The target is a pyridoxamine 5'-phosphate oxidase N-terminal domain-containing protein from Candidatus Nitrosocosmicus sp. SS: MIKFFINNSCLGFHVINLFDTNVIRLLEGENIASLATISPRGNPQVSAVWVDFDSDHNILINTALGRQKERNTRSNKKVALSIVNRLNSYETVTISGLVIDRITKNALLHFDKLSQKYLHISKYPLHQARVDRVILKIRPLKVNYTLIPLQVN

The starting design was an 81-residue minibinder: SIQEAADDAFVDFAWGLLDAVSAGKEYDDRGIREASEELLERVLRATGISEAAVAGRPETLVRQLEPYLRSLLPDIERGNR

This is the structural model for those sequences.
Amino acid sequence: MIKFFINNSCLGFHVINLFDTNVIRLLEGENIASLATISPRGNPQVSAVWVDFDSDHNILINTALGRQKERNTRSNKKVALSIVNRLNSYETVTISGLVIDRITKNALLHFDKLSQKYLHISKYPLHQARVDRVILKIRPLKVNYTLIPLQVN
Amino acid sequence: SIQEAADDAFVDFAWGLLDAVSAGKEYDDRGIREASEELLERVLRATGISEAAVAGRPETLVRQLEPYLRSLLPDIERGNR
């Protein structure tokens, strides 16, 4: 991703390929994310998802083939994601990006990894949910971290 | 803020590149140069920064943007598969 800035009345930018420490902390935590997708007719959809990321700092979302979020991203690759710290509702990350890959290889292993993270169990327990898993890989274009300090009266 | 306006302009531009590639546009070196010029124009417009404030530097910024946009295109093309 890219960050623009002004220095001495001159516009410049930095290429930032990695998430900063605060973003990583929210992505690694047991925080539920909201994923926004666009239907083929241009309608918005939002759904609760587990979130992961890879070593190149792409976002990974595990879902089932045929769910609306999966169908939507077949025709429209534009996505957005919101993560709120479950322990502090004023600490958030938002991500705008695009789906760059659909991965079925080892998608069940990835689902079990997420089950360990979010449920503290080594395998997701419901057999029907273990079928037809797919990983949506999302390239971040913009990442915004916000912490609004609470005022003390 | 100026940072937020610039970031929003970039996201809109990058999503526009996805639309153009989906419609069959291909980007050679001239195309990347032109895309980099358009990105700079959009950022200047979104931030309110005068072209005079970048006088003598627009070509430098365009040349710095070119390798980034060149690196983004494989991801856009992969997403279209």
């Amino acid at each position: 991703m890219i960050k623009f800035f002004i220095n001495n009345s001159c516009l410049g930018f930095h290429v930032i390929n990695l998430f900063d420490t605060n973003v990583i902390r929210l992505l690694e935590g047991e925080n539920i994310a909201s994923l926004a997708t666009i239907s083929p007719r241009g309608n918005p959809q939002v759904s609760a998802v587990w979130v992961d990321f890879d070593s190149d700092h792409n976002i990974l979302i595990n879902t089932a083939l045929g769910r609306q979020k999966e169908r939507n991203t077949r025709s429209n690759k534009k996505v957005a994601l919101s993560i709120v710290n479950r322990l502090n509702s004023y600490e958030t990350v938002t991500i705008s990006g695009l789906v760059i890959d659909r991965i079925t290889k080892n998608a069940l292993l990835h689902f079990d990894k997420l089950s360990q993270k979010y449920l503290h169990i080594s395998k997701y327990p419901l057999h029907q949910a273990r079928v037809d898993r797919v990983i949506l890989k999302i390239r971040p274009l913009k990442v915004n971290y916000t912490l609004i300090p609470l005022q003390v009266n | 803020s100026i940072q937020e306006a610039a970031d929003d302009a970039f996201v809109d531009f990058a999503w526009g590149l996805l639309d153009a590639v989906s419609a069959g546009k291909e980007y050679d070196d001239r195309g990347i140069r032109e895309a980099s010029e358009e990105l700079l124009e959009r950022v200047l417009r979104a931030t309110g920064i005068s072209e005079a404030a970048v006088a003598g530097r627009p070509e430098t910024l365009v040349r710095q943007l070119e390798p980034y946009l060149r690196s983004l295109l494989p991801d856009i093309e992969r997403g279209n598969r």

The site lay mostly on the target's strands, where hydrophobic I2, F4, L11, F13 and L141 were accompanied by basic K3, K78, R139 and K142. The binder met it chiefly with helices 1 and 3. All structures and outcomes here are computer predictions, not measurements of binding. Each round edited the reference, the best design up to that point.

## Round 1: G79N

G79, near the end of binder helix 3, hydrogen-bonded through its backbone to target K77. With G79N the ranking was essentially unchanged, and the starting design remained the reference. The asparagine touched target K77 and I100 and bonded to the backbone of V99, but these contacts brought no evident advantage.

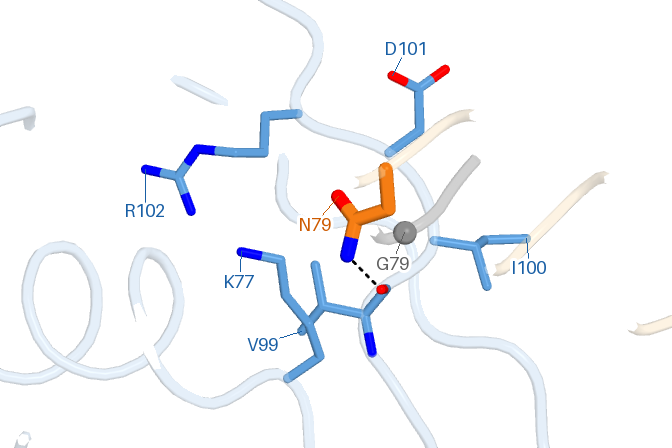
G79N near target K77, V99 and I100, with the old side chain gray, the new one orange and target residues blue. The close-ups each come from a single predicted structure, whose polar contacts are dashed; the description keeps to bonds found in a majority of the models.

## Round 2: R30A and G79A

R30A replaced a helix 2 arginine with no lasting target contact, while G79A replaced the glycine bonded to target K77. The calculation favored the pair, and both edits entered the reference. A30 stayed off the interface, A79 rested against target I100, and binder W15 gained target L98 while losing its bond to G97. Alanine may steady the helix and offer I100 a small nonpolar partner, though neither edit was tested alone.

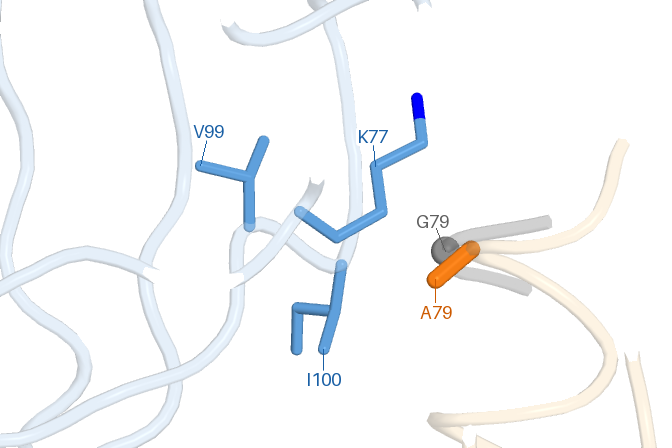
G79A with target K77, V99 and I100.

## Round 3: L72M and A79E

In helix 3, L72 lay against target R139 and A79 against I100. L72M with A79E ranked far lower and was discarded. The methionine only grazed target L98 and R139, and the glutamate found no stable partner. Either loss of nonpolar contact could have contributed.

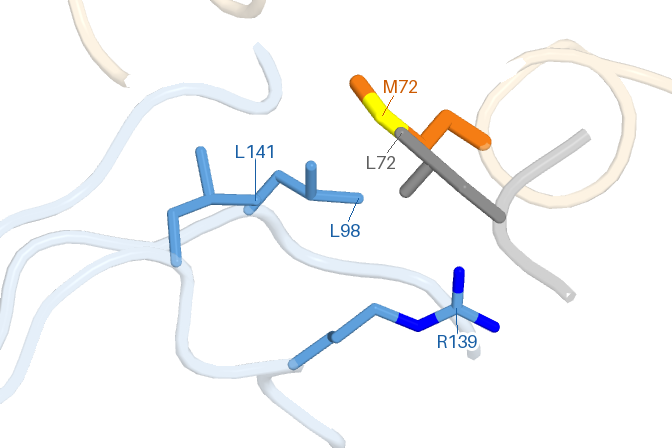
L72M with target L98, R139 and L141.

## Round 4: P58R

P58R changed a helix 3 proline that made no persistent contact with the target. The design ranked higher and became the reference. The arginine made none either, so contacts do not explain the gain; an effect on the binder's own helix is possible.

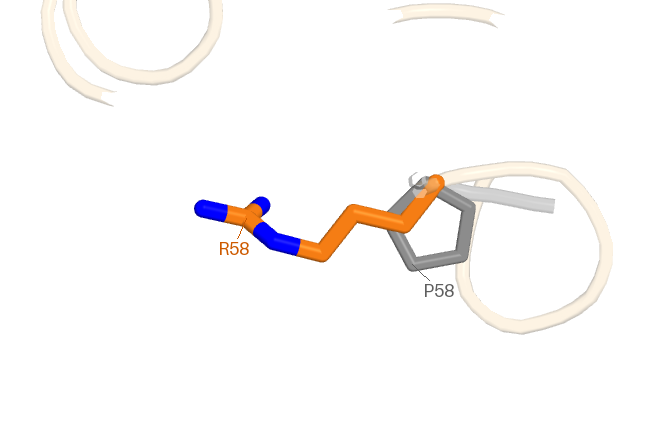
P58R, with no target residue close enough to be drawn.

## Round 5: L61M and R78F

Binder L61 touched target L11, G12 and F13, and binder R78 touched I100 and D101. Combining L61M and R78F in helix 3 left the ranking about level, and neither was kept. The methionine retained the leucine's partners, while the phenylalanine retained only D101. Both positions seemed tolerant, although opposing effects might have cancelled.

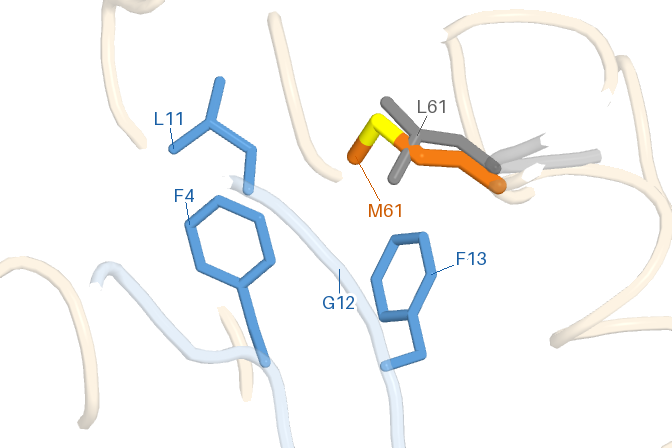
L61M with target F4, L11, G12 and F13.

## Round 6: F10L

F10 in binder helix 1 lay among target I2, K3, F4 and F13. The calculation was indifferent to F10L, so the phenylalanine stayed. Leucine reached only target I2, while binder Q3 gained a hydrogen bond to the backbone of target F4. A smaller hydrophobic side chain apparently sufficed.

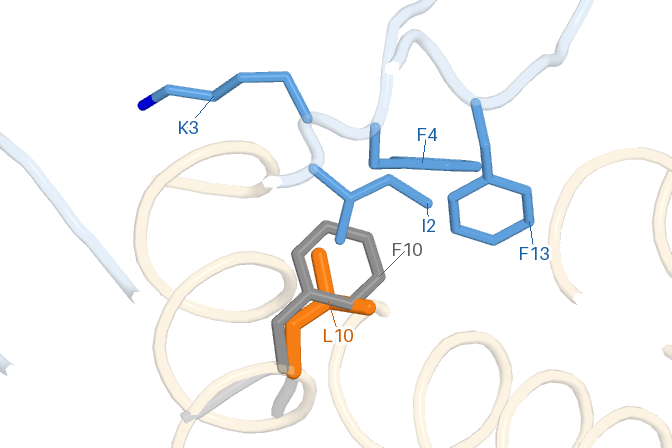
F10L with target I2, K3, F4 and F13.

## Round 7: L18T

L18, further along helix 1, leaned on target K77 and K78. L18T was favored by the calculation and carried forward. The threonine touched target L98 instead, and binder A79 gained a backbone hydrogen bond to K77, although helix 3 lost some contact with R139 and D101. The smaller side chain may have let the binder settle more comfortably beside the K77 loop.

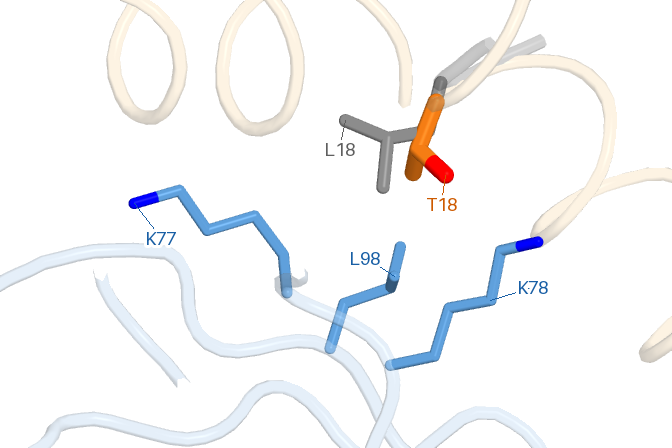
L18T with target K77, K78 and L98.

## Round 8: D19N

D19 in binder helix 1 formed a salt bridge with target K78. D19N ranked far below the reference and was dropped. The asparagine scarcely reached the lysine. Because the two side chains are similar in size and shape, the lost negative charge was the likely cause.

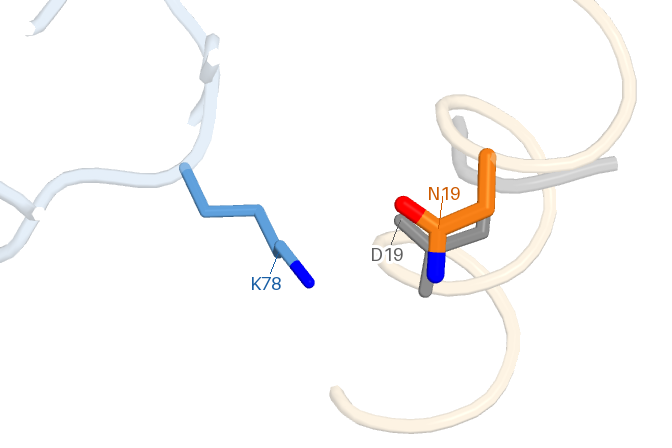
D19N with target K78.

## Round 9: L65E and L72I

The helix 3 leucines L65 and L72 contacted target F13 and R139, respectively. The calculation strongly disfavored L65E with L72I, and the reference stood. Both new residues kept those partners, but binder F10 and L61 lost touch with F13. A carboxylate probably suited this hydrophobic patch poorly, though the β-branched isoleucine, less suited to a helix, may have contributed.

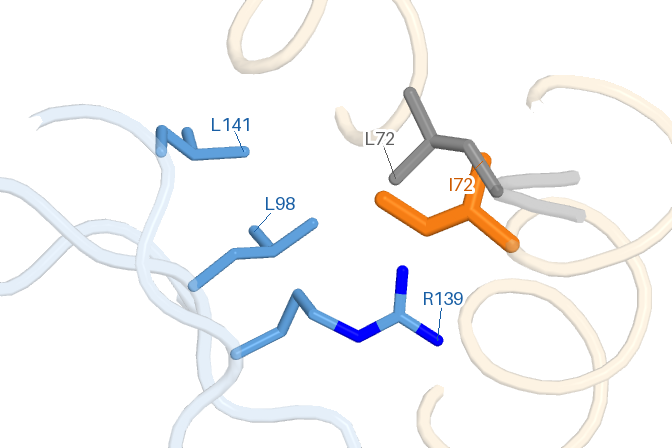
L72I with target L98, R139 and L141.

## Round 10: S71W

S71 in binder helix 3 hydrogen-bonded to target R139 through both its backbone and its side chain. S71W ranked lower and was not retained. The tryptophan lay against the arginine without those bonds, and binder L72 lost its contact with R139. Bulk seemed a poor substitute for the serine's polar interactions.

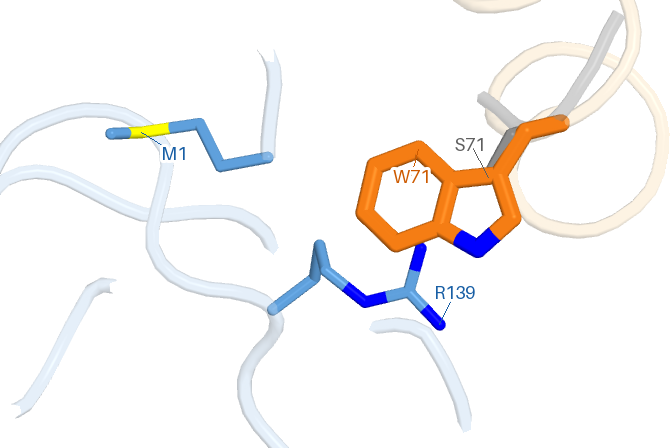
S71W with target M1 and R139.

## Round 11: F10E and Y68L

Binder F10 touched target I2, K3, F4 and F13, and Y68 in helix 3 also touched I2. Together, F10E and Y68L were disfavored and set aside. L68 still met target I2, whereas E10 exchanged the ring's contacts for a hydrogen bond to the backbone of F4. Since leucine had been tolerated at position 10, charge in this nonpolar setting was a plausible cause, but Y68L could not be excluded.

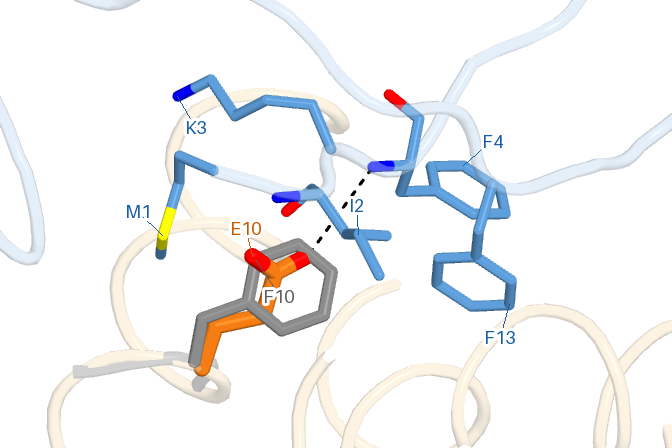
F10E with target M1, I2, K3, F4 and F13.

## Round 12: I2T

The binder's I2, at the start of helix 1, rested on target F4 and I6. I2T made no appreciable difference to the ranking and was not adopted. The threonine kept F4 but lost I6, suggesting that this peripheral contact mattered little.

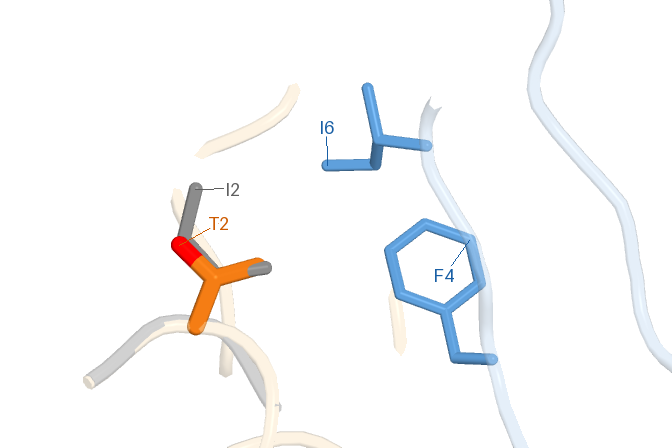
I2T with target F4 and I6.

## Round 13: V11Y

V11 in binder helix 1 sat against target S96, L141 and K142. With V11Y the design ranked lower, so valine remained. The tyrosine had the same partners, but binder W15 lost target S96 and its hydrogen bond to the G97 backbone. The large ring probably displaced the tryptophan, a cost that new helix 3 contacts did not offset.

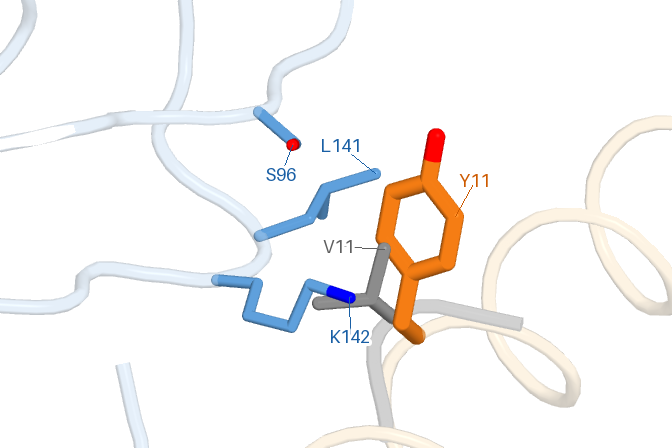
V11Y with target S96, L141 and K142.

## Round 14: F10Y and A14P

F10Y altered the ring beside target I2, K3, F4 and F13, and A14P replaced a helix 1 alanine touching L141. This pair fell far below the reference and was rejected. Y10 kept most of its partners and bonded to the backbone of F4, while P14 still met L141. Proline lacks the amide hydrogen needed in mid-helix and was the likelier culprit, though the effects were not separated.

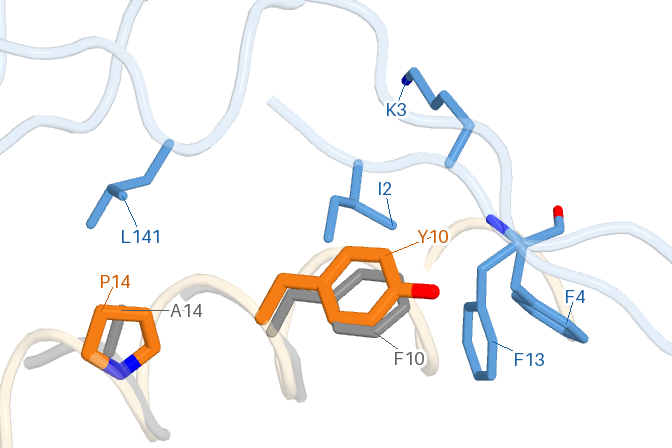
F10Y and A14P with target I2, K3, F4, F13 and L141.

## Round 15: D19F

D19F replaced the binder aspartate paired with target K78. The calculation disfavored it, and D19 was retained. The phenylalanine made no sustained target contact, and binder W15 lost target L98. As with asparagine, removal of the salt bridge offered the simplest explanation, although it did not explain why the penalty here was smaller.

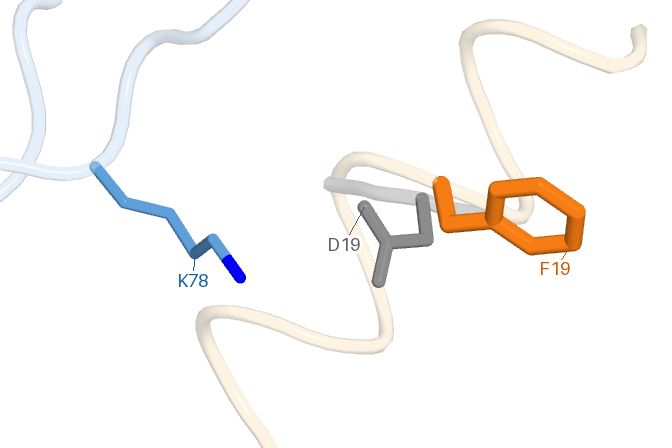
D19F with target K78.

## Round 16: A14G

Binder A14 presented its methyl group to target L141. A14G ranked alongside the reference, which was left as it was. The glycine only brushed target L98 and L141, while binder L72 gained contact with L141. The methyl thus appeared dispensable, consistent with the earlier proline having acted through the backbone.

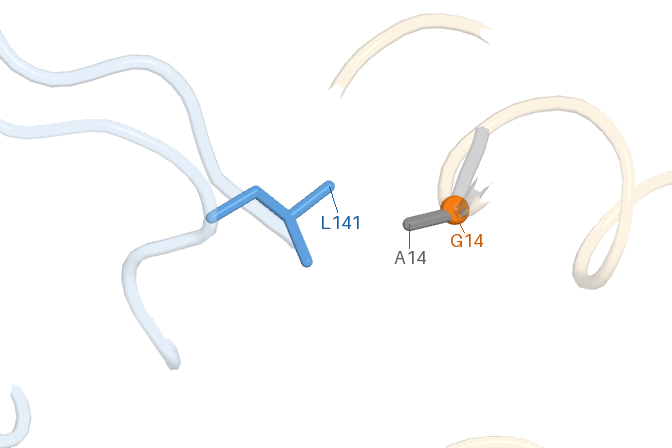
A14G with target L141.

## Round 17: L65M

L65 in binder helix 3 adjoined target F13. L65M ranked lower and was not carried forward. Methionine still touched F13, but binder F10 lost target K3 and F13 and gained L141, much as in round 9. Leucine's shape, beyond its hydrophobicity, may help organize this cluster.

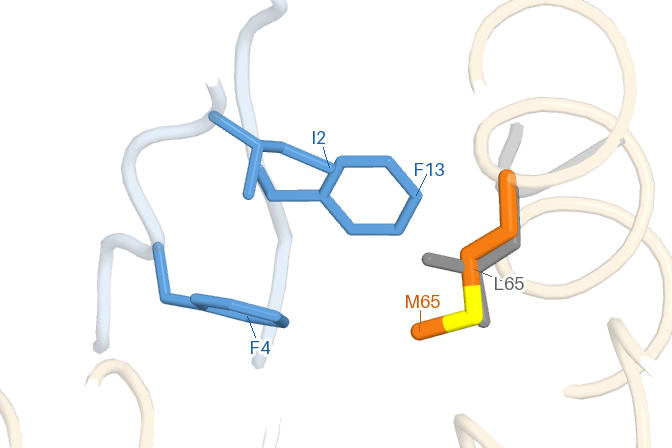
L65M with target I2, F4 and F13.

## The resulting design

The best design was the reference established in round 7, carrying L18T, R30A, P58R and G79A. It ranked far higher than the start, and its interface was predicted with confidence.

Its sequence was: SIQEAADDAFVDFAWGLTDAVSAGKEYDDAGIREASEELLERVLRATGISEAAVAGRRETLVRQLEPYLRSLLPDIERANR

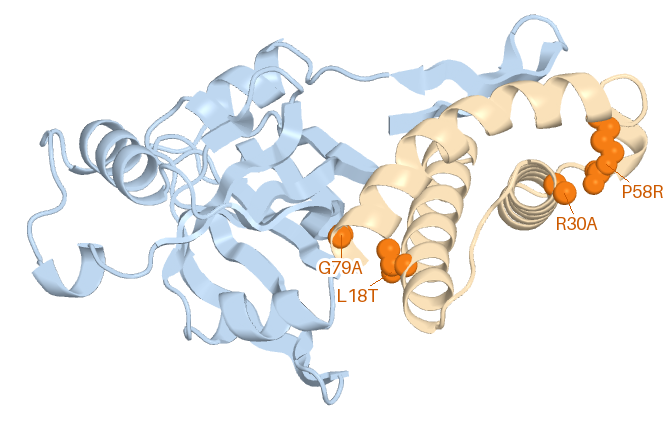
The final complex, with the target pale blue, the binder pale orange and side chains that differ from the start as orange spheres.

## What the target wants

The predictions favor a hydrophobic center with polar partners for the surrounding basic residues. Against target I2, F4 and F13, they favor phenylalanine or leucine at binder position 10 and leucine at 65. Beside target L141, a compact V11 appears to leave room for W15 to reach S96, G97 and L98.

The clearest polar preference is for aspartate at binder position 19, opposite target K78, followed by a small hydrogen-bonding serine at 71, facing R139. Binder D7, D8 and D75 also formed modelled salt bridges with target K3, K142 and R139, respectively, but were never varied. Near target L98 and I100, threonine at 18 is favored, as is alanine at 79 when paired with R30A. Arginine at 58 is favored despite lying off the interface.

The predictions argue against removing the charge at 19, placing large rings at 11 or 71, and substituting methionine at 65. On the weaker evidence of paired edits, they also discourage glutamate at 10, 65 or 79, replacement of L72, and proline within helix 1.